# Side-chain substitutions in a nanobody against nucleoid-associated protein KDA52_24725

The starting design is a nanobody (VHH) modelled against a largely helical surface of KDA52_24725, a nucleoid-associated protein from Planctomycetota. All structures here are computer models, and all binding effects are predicted from them rather than measured.

Target sequence: MFKGLGNIAGIMKSAQQLQDRMGAMNDALAELRVEGTAGGGMVKIEATAQQKVTGCQIEEAIFAAGDREMIEELIVSAVNQALEKAKQAQAEQMSRMAGDLNLPGLGDMMQKFGMGGVPDDDDSSQTDEP

Starting nanobody: QVQLVESGGGLVQAGGSLRLSCAASGSTLSLAYMGWYRQAPGKQREVVATSIDENIHLYADSVKGRFTISRDNDKNTVDLQMNNLKPEDTADYYCRAKFQDRYGDFYSYWGQGTQVTVSS

Predicted starting complex, target first:
Amino acid sequence: MFKGLGNIAGIMKSAQQLQDRMGAMNDALAELRVEGTAGGGMVKIEATAQQKVTGCQIEEAIFAAGDREMIEELIVSAVNQALEKAKQAQAEQMSRMAGDLNLPGLGDMMQKFGMGGVPDDDDSSQTDEP
Amino acid sequence: QVQLVESGGGLVQAGGSLRLSCAASGSTLSLAYMGWYRQAPGKQREVVATSIDENIHLYADSVKGRFTISRDNDKNTVDLQMNNLKPEDTADYYCRAKFQDRYGDFYSYWGQGTQVTVSS
Repeated sequence: MFKGLGNIAGIMKSAQQLQDRMGAMNDALAELRVEGTAGGGMVKIEATAQQKVTGCQIEEAIFAAGDREMIEELIVSAVNQALEKAKQAQAEQMSRMAGDLNLPGLGDMMQKFGMGGVPDDDDSSQTDEP
Repeated sequence: QVQLVESGGGLVQAGGSLRLSCAASGSTLSLAYMGWYRQAPGKQREVVATSIDENIHLYADSVKGRFTISRDNDKNTVDLQMNNLKPEDTADYYCRAKFQDRYGDFYSYWGQGTQVTVSS
């Protein structure tokens, strides 16, 4: 629809807004935490909503009683759960952003095709800087 | 110089509500986003909520459904409505604003913090 309107200024403004907001969103998601668990919570994996694993906690009791292969399987399971939660958080925020820019269907399309990770990194090298 | 002025902290019973407010001033740079962070004693500072613009917000899982961030671009303010407060919400709460220059670089500024105490 908007391609055939001839309103190039409006289309370009919407595209610029989307890119700016994707950049800010990507920068903000690096600080948002999710948690995956396995073994009833005896293994916990922390990750960012950008799908970077940042921590692992394993309850002492499982070391004392468990075999190594069980612990390894629980770690893999918890990691996959954490990463899936991160992917879901990204997809949810991208869907909300598309809806707020009055681009209906974009958020659904991005979620449906698994495009939760918008490829943009606002330069975050100055995260806290002086 | 950029200044962030926070208000609204205090002591409240569990189940109660507080509203934090933060106003940013003193910058000629474009405001990219604002947010609220908290730090409990002995813990690392964590993000609570971030407002990318008036309609796009991020929330930590621990506060979803209870806290609402809102942003007023005319005043460069961000508010955090905290409902159904729990003792584990007790912390120093900090406002943060990120500004962006014409080259796309971000500059981050923090408020001095406001204490929220939730008693059982």

Numbering is sequential along each chain, not by an antibody scheme.

The binder's Tyr33, in CDR1, lies over target Ala24 and Ala28 and hydrogen-bonds to Asp27. From CDR2, Ile52, Ile56 and Leu58 cover a mostly nonpolar patch that includes target Met25, Leu29 and Met97, while framework Val47 meets target Leu32. Salt bridges join binder Asp53 to target Arg21, binder Lys98 to target Asp27, and binder Arg96 to target Glu31, which also hydrogen-bonds to framework Tyr37.

Each variant is compared with the parent sequence, meaning the best design so far. Substitutions always refer to the binder.

## A32W

The model says A32W strengthens the interface with the target. Ala32 in CDR1 makes no steady contact, whereas tryptophan rests against target Gly23 and Ala24 and hydrogen-bonds to Asp27. Such small residues leave a flat stretch of helix that plausibly suits a broad indole ring. Binder Tyr33 loses its hydrogen bond to target Asp27, and binder Thr50 gains contact with target Ala28. This variant becomes the parent sequence.

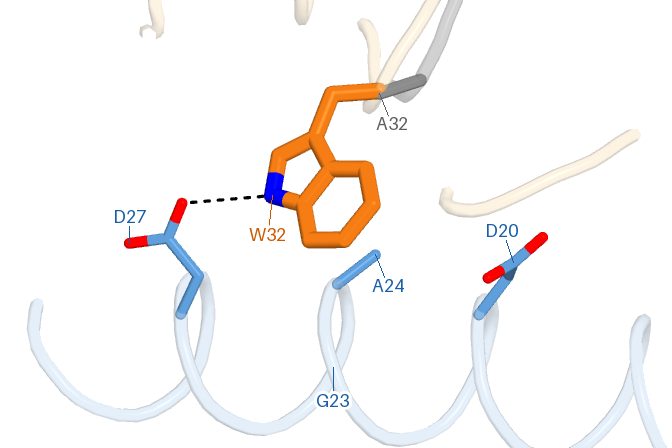
A32W beside target Gly23, Ala24 and Asp27, with the old side chain gray, the new one orange and target residues blue. These views use one predicted model apiece and draw its polar contacts as dashes; the text counts only contacts that most of the models share.

## W32G + H57I

W32G + H57I is predicted to make the nanobody bind far worse, and the complex cannot be placed reliably. Glycine removes the ring covering target Gly23 and Ala24, while binder His57 only grazes target Gln93 and Arg96 in the parent. The missing ring is the likelier cause, though the effects are not separated.

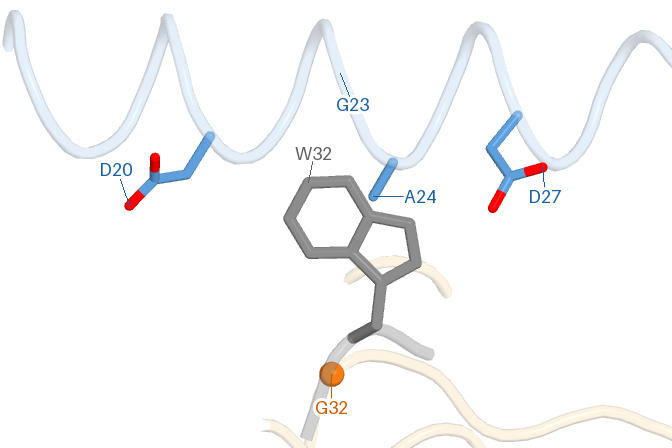
W32G laid onto the parent's pose, near target Gly23, Ala24 and Asp27.

## I56Q

I56Q probably leaves the binder holding the target far less tightly, according to the model. Ile56 lies against target Arg21 and Met97, and with glutamine no dependable arrangement emerges. Trading hydrocarbon for an amide may cost nonpolar contact that goes uncompensated in this particular sequence.

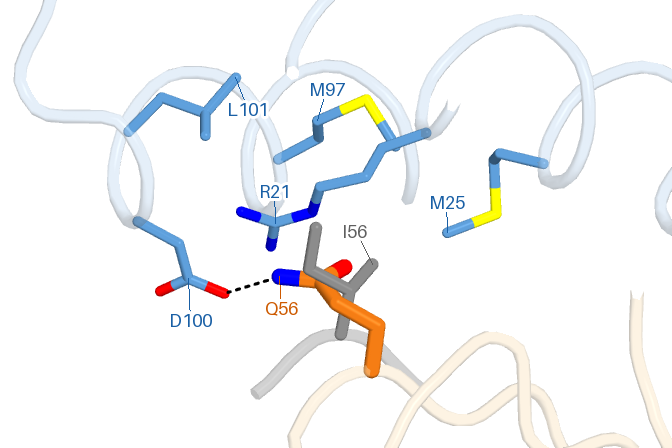
I56Q with target Arg21, Met25, Met97 and Asp100.

## D53W

With D53W, predicted affinity falls far below that of the parent sequence. Asp53 touches target Arg21 and pairs with its charge, but the variant has no trustworthy docking. The substitution both removes a charge and adds a large ring, which may be too bulky for this part of CDR2.

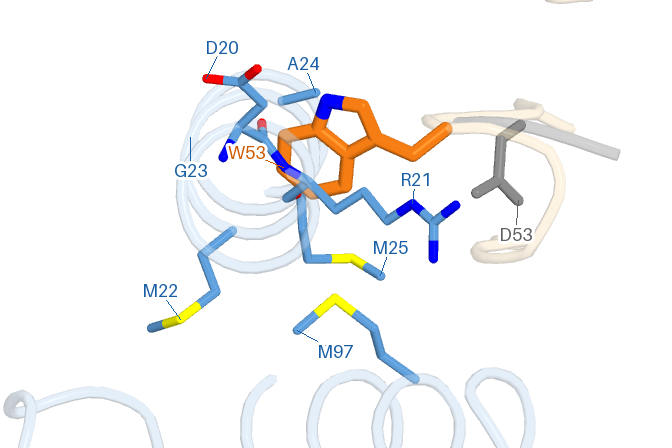
D53W laid onto the parent's pose, near target Asp20, Arg21 and Ala24.

## I52L + I56L

The model says I52L + I56L leaves the interface about as strong as before. Leu52 still covers target Ala24 and Met25, and now meets Arg21 through a backbone hydrogen bond. Leu56 keeps target Met97 but trades Arg21 for the target's Met25 and Arg96. Binder Trp32 gains a backbone hydrogen bond to target Arg21, while binder Asp53 loses its salt bridge. Gains and losses appear to cancel, and the parent sequence stays.

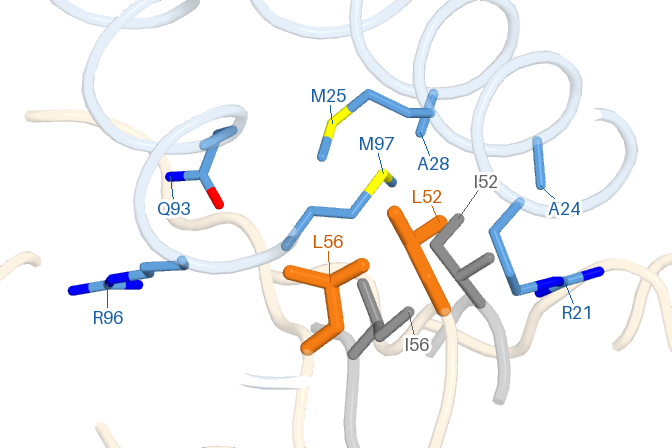
I52L + I56L among target Arg21, Ala24, Met25, Arg96 and Met97.

## K98R

K98R is expected to make the nanobody bind far worse. Lys98 in CDR3 forms a salt bridge with target Asp27, and with arginine the model finds no convincing placement. Since the charge is conserved, the longer side chain and its wide guanidinium group may be a poor geometric fit.

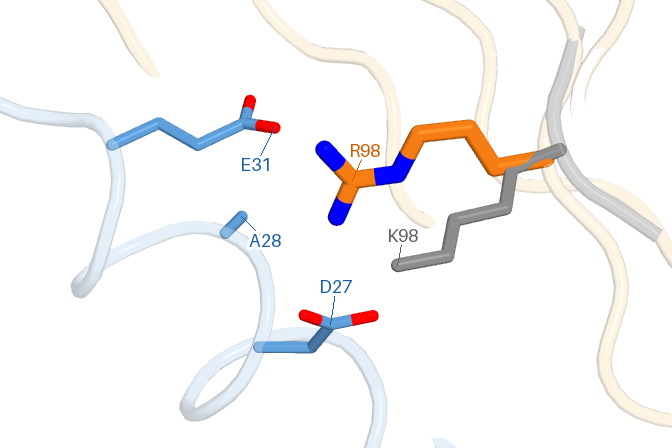
K98R laid onto the parent's pose, near target Asp27, Ala28 and Glu31.

## D53A + I56Q + G104D + D105E

By prediction, D53A + I56Q + G104D + D105E leaves the binder holding the target far more tightly. Ala53 gives up the salt bridge but still touches target Arg21. Gln56 keeps isoleucine's contacts with target Arg21 and Met97, and adds hydrogen bonds to Arg21 and Gln93, including the latter's backbone. Nearby, binder Ile52 reaches target Ala28, binder Asn55 hydrogen-bonds to target Asp100, and binder His57 makes a backbone hydrogen bond to target Gln93. CDR3 positions 104 and 105 have no steady contact before or after.

Recall that I56Q alone is strongly unfavorable, so its effect depends on context. Perhaps the small Ala53 frees target Arg21 to engage the glutamine, but no variant isolates this. All four substitutions are carried forward.

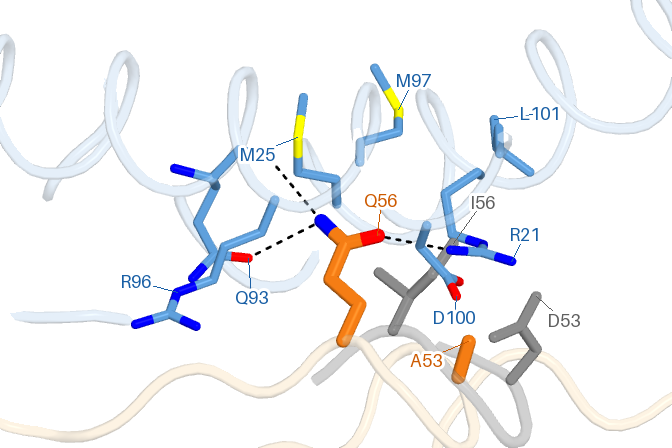
I56Q and D53A with target Arg21, Gln93, Met97 and Asp100.

## Y33L + T50I

With Y33L + T50I, predicted affinity improves over the parent sequence. Leu33 covers target Ala24, Asp27 and Ala28 as tyrosine does, and Ile50 takes over threonine's contact with Ala28. Framework Val47 gains contact with target Glu31. The partners hardly change, so the benefit may come from placing purely nonpolar side chains against the target's alanine methyl groups. Both substitutions enter the parent sequence, with their separate shares unknown.

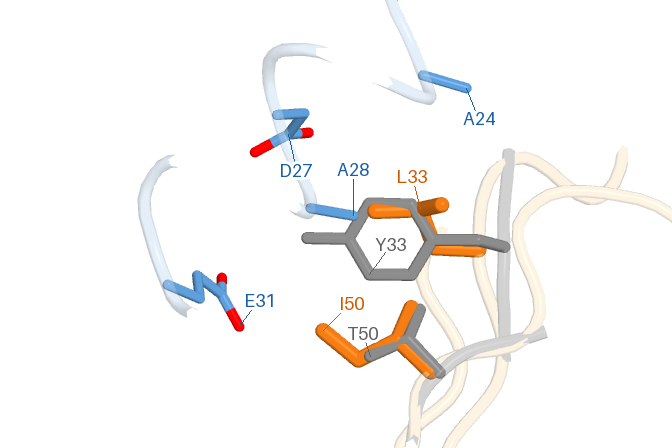
Y33L + T50I near target Ala24, Asp27 and Ala28, with the old binder laid onto the new pose.

## W32G + Q56I

The model says W32G + Q56I greatly weakens the interface, leaving the binder's position uncertain. Glycine deletes the ring that now spans target Asp20, Gly23 and Ala24. Isoleucine cannot reproduce glutamine's side-chain hydrogen bonding at target Arg21 and Gln93. Either loss could matter.

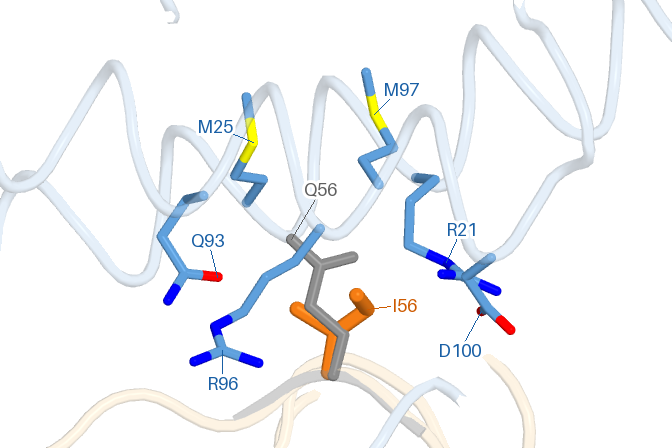
Q56I laid onto the parent's pose, near target Arg21, Gln93 and Met97.

## I50V + N55D + L58I + Y59L

I50V + N55D + L58I + Y59L is computed to make the nanobody bind worse. Val50 still touches target Ala28. Asp55 gains a salt bridge to target Arg21 but brings a like charge close to Asp100, which the neutral asparagine contacts in the parent. Ile58 keeps target Gln93 while exchanging Ala28 and Leu32 for Leu29, and position 59 only brushes target Leu32 either way.

Binder Leu33 also loses target Ala24 and Ala28, and binder Ile52 loses Ala28. Looser packing and charge repulsion may together outweigh the new salt bridge.

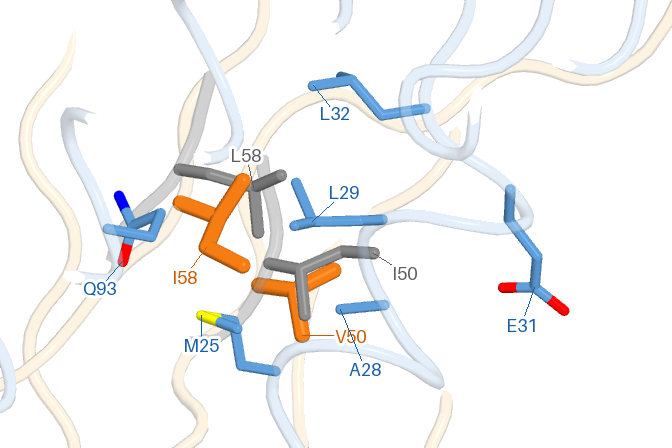
L58I and I50V with target Ala28, Leu29, Leu32 and Gln93.

## L33N + N55K

L33N + N55K probably leaves the binder attached far less tightly, and its modelled pose shifts. Asn33 touches target Ala24 and hydrogen-bonds to its backbone, but lacks leucine's contacts with Asp27 and Ala28. Lys55 only skims target Asp100, against which asparagine rests. Binder Trp32 also loses its hold on target Gly23, Ala24 and Asp27, suggesting that the new hydrogen bond cannot repay the disturbance to CDR1.

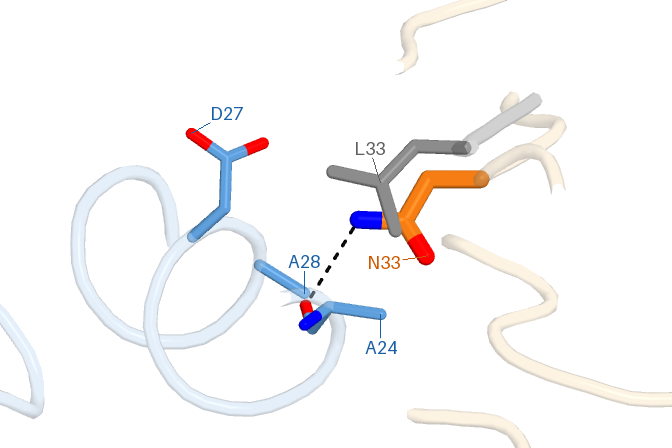
L33N beside target Ala24, Asp27 and Ala28.

## L33D

With L33D, predicted affinity drops sharply from the parent sequence, and no reliable complex results. Leucine covers target Ala24, Asp27 and Ala28. Aspartate would have to shed water against the alanines while sitting beside another carboxylate, a likely double penalty.

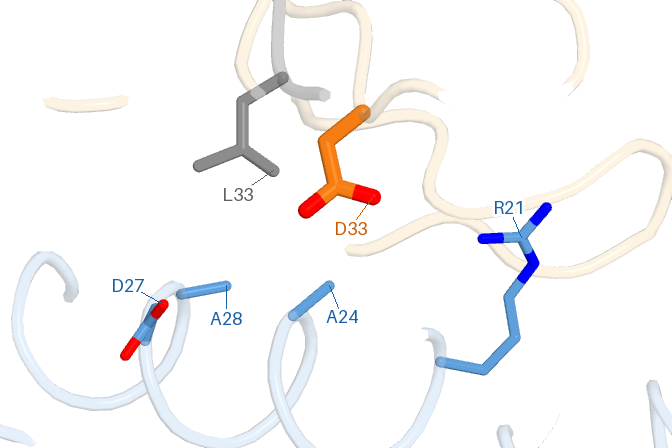
L33D with target Arg21, Ala24, Asp27 and Ala28.

## I52E + N55D + L58D + K98F

The model says I52E + N55D + L58D + K98F severely weakens the interface, and it settles on no clear binding mode. Acids replace Ile52 and Leu58, which together cover target Ala24, Met25, Ala28 and Leu32. Asp55 would face target Asp100, and Phe98 cannot form lysine's salt bridge to target Asp27. Each change is plausibly harmful, so none can be singled out.

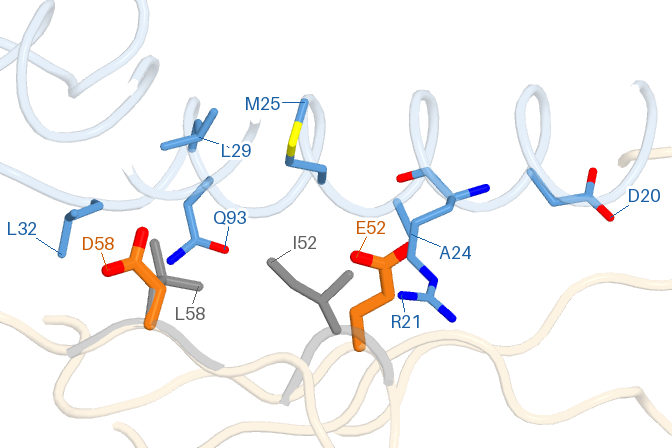
I52E and L58D laid onto the parent's pose, near target Ala24, Met25, Leu32 and Gln93.

## L33K + I50V

L33K + I50V is predicted to make the nanobody bind far worse, with no well-defined pose. Lysine might seem a partner for target Asp27, but the leucine it replaces also covers Ala24 and Ala28, where a charge is probably unwelcome. Valine additionally shortens a side chain that meets target Ala28.

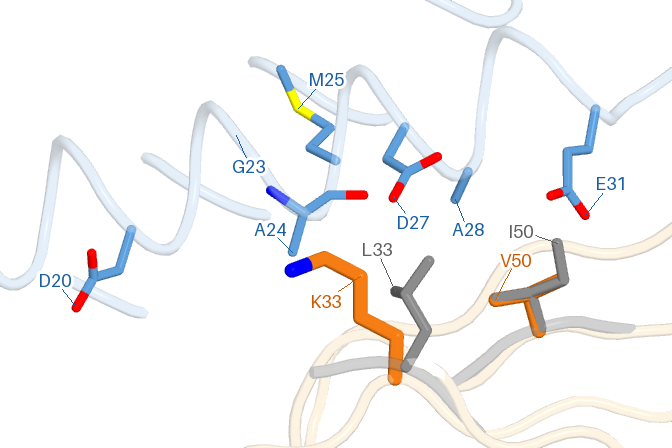
L33K + I50V laid onto the parent's pose, near target Ala24, Asp27 and Ala28.

## L33E + A53S + Q56P + L58F

L33E + A53S + Q56P + L58F is expected to leave the binder holding far less tightly, and its contacts cannot be assigned. Glu33 would bring negative charge to leucine's site by target Asp27, and Ser53 adds a hydroxyl by target Arg21. Pro56 removes the amide that bonds to target Arg21 and Gln93, and constrains the loop. Phe58 may crowd leucine's place between target Ala28, Leu32 and Gln93. Their individual costs are unknown.

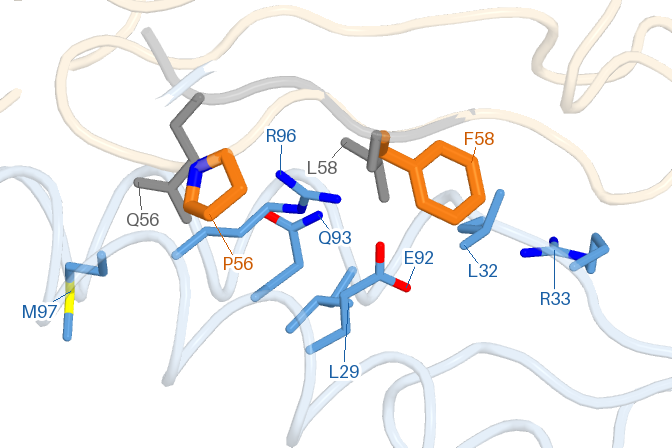
L58F and Q56P laid onto the parent's pose, near target Leu32, Gln93 and Met97.

## W32K + H57Y

With W32K + H57Y, computed affinity is greatly diminished relative to the parent sequence, and the docking is unresolved. Lysine lacks the flat face that tryptophan offers target Gly23 and Ala24. His57 meets target Gln93 through a backbone hydrogen bond, which tyrosine could in principle keep. Losing the indole is again the likelier explanation, though unproven.

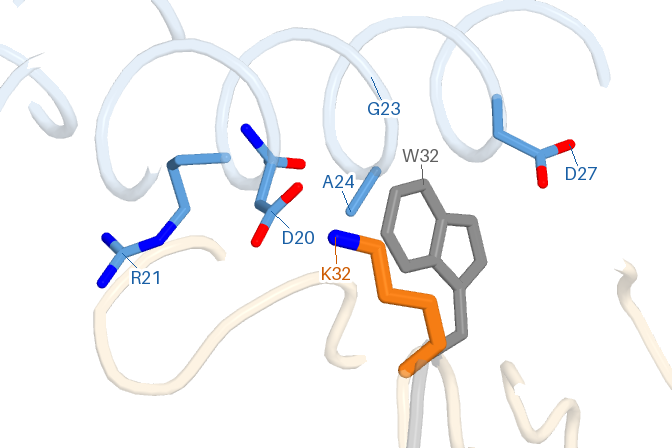
W32K laid onto the parent's pose, near target Asp20, Gly23, Ala24 and Asp27.

## N55M + Q56D

The model says N55M + Q56D weakens the interface greatly, giving no secure placement. Methionine replaces the small polar Asn55 beside target Asp100. Aspartate is shorter than Gln56 and its side chain cannot donate a hydrogen bond, so it probably loses the link to the backbone of target Gln93. It may also repel target Asp100.

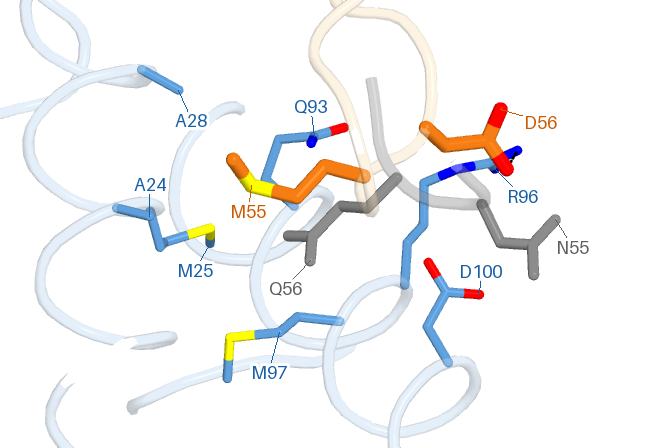
Q56D and N55M with target Gln93, Arg96, Met97 and Asp100.

## The final design and what the target favors

The best design is the one reached with Y33L + T50I. It carries A32W + Y33L + T50I + D53A + I56Q + G104D + D105E and is predicted to bind far better than the start, with a confidently modelled interface.

Final nanobody: QVQLVESGGGLVQAGGSLRLSCAASGSTLSLWLMGWYRQAPGKQREVVAISIAENQHLYADSVKGRFTISRDNDKNTVDLQMNNLKPEDTADYYCRAKFQDRYDEFYSYWGQGTQVTVSS

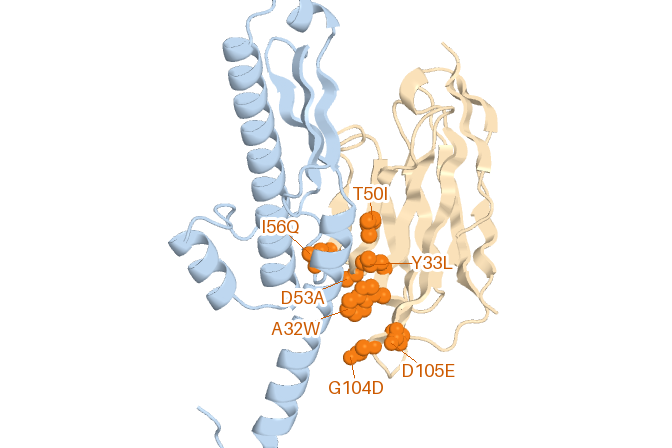
The final complex, with the target pale blue, the binder pale orange and side chains that differ from the start as orange spheres.

The predictions favor a nonpolar cover over target Gly23, Ala24, Met25 and Ala28. The binder supplies it with a broad ring at Trp32 and aliphatic side chains at Leu33, Ile50, Ile52 and Leu58.

Around this core they favor well-fitted polar partners: binder Lys98 for target Asp27, and binder Arg96 and Tyr37 for target Glu31. Framework Lys64 also pairs with target Glu92, although of these only position 98 is probed by substitution. Binder Gln56 links target Arg21 and Gln93, but is favored only alongside a small Ala53 and the CDR3 substitutions, whose contribution the contacts do not explain.

The predictions disfavor aspartate at binder position 33, tryptophan at 53 and even arginine at 98. On the less direct evidence of combined substitutions, they also advise against removing Trp32, placing charged or polar side chains at 33, 52 or 58, and replacing Gln56 once its hydrogen bonds are established.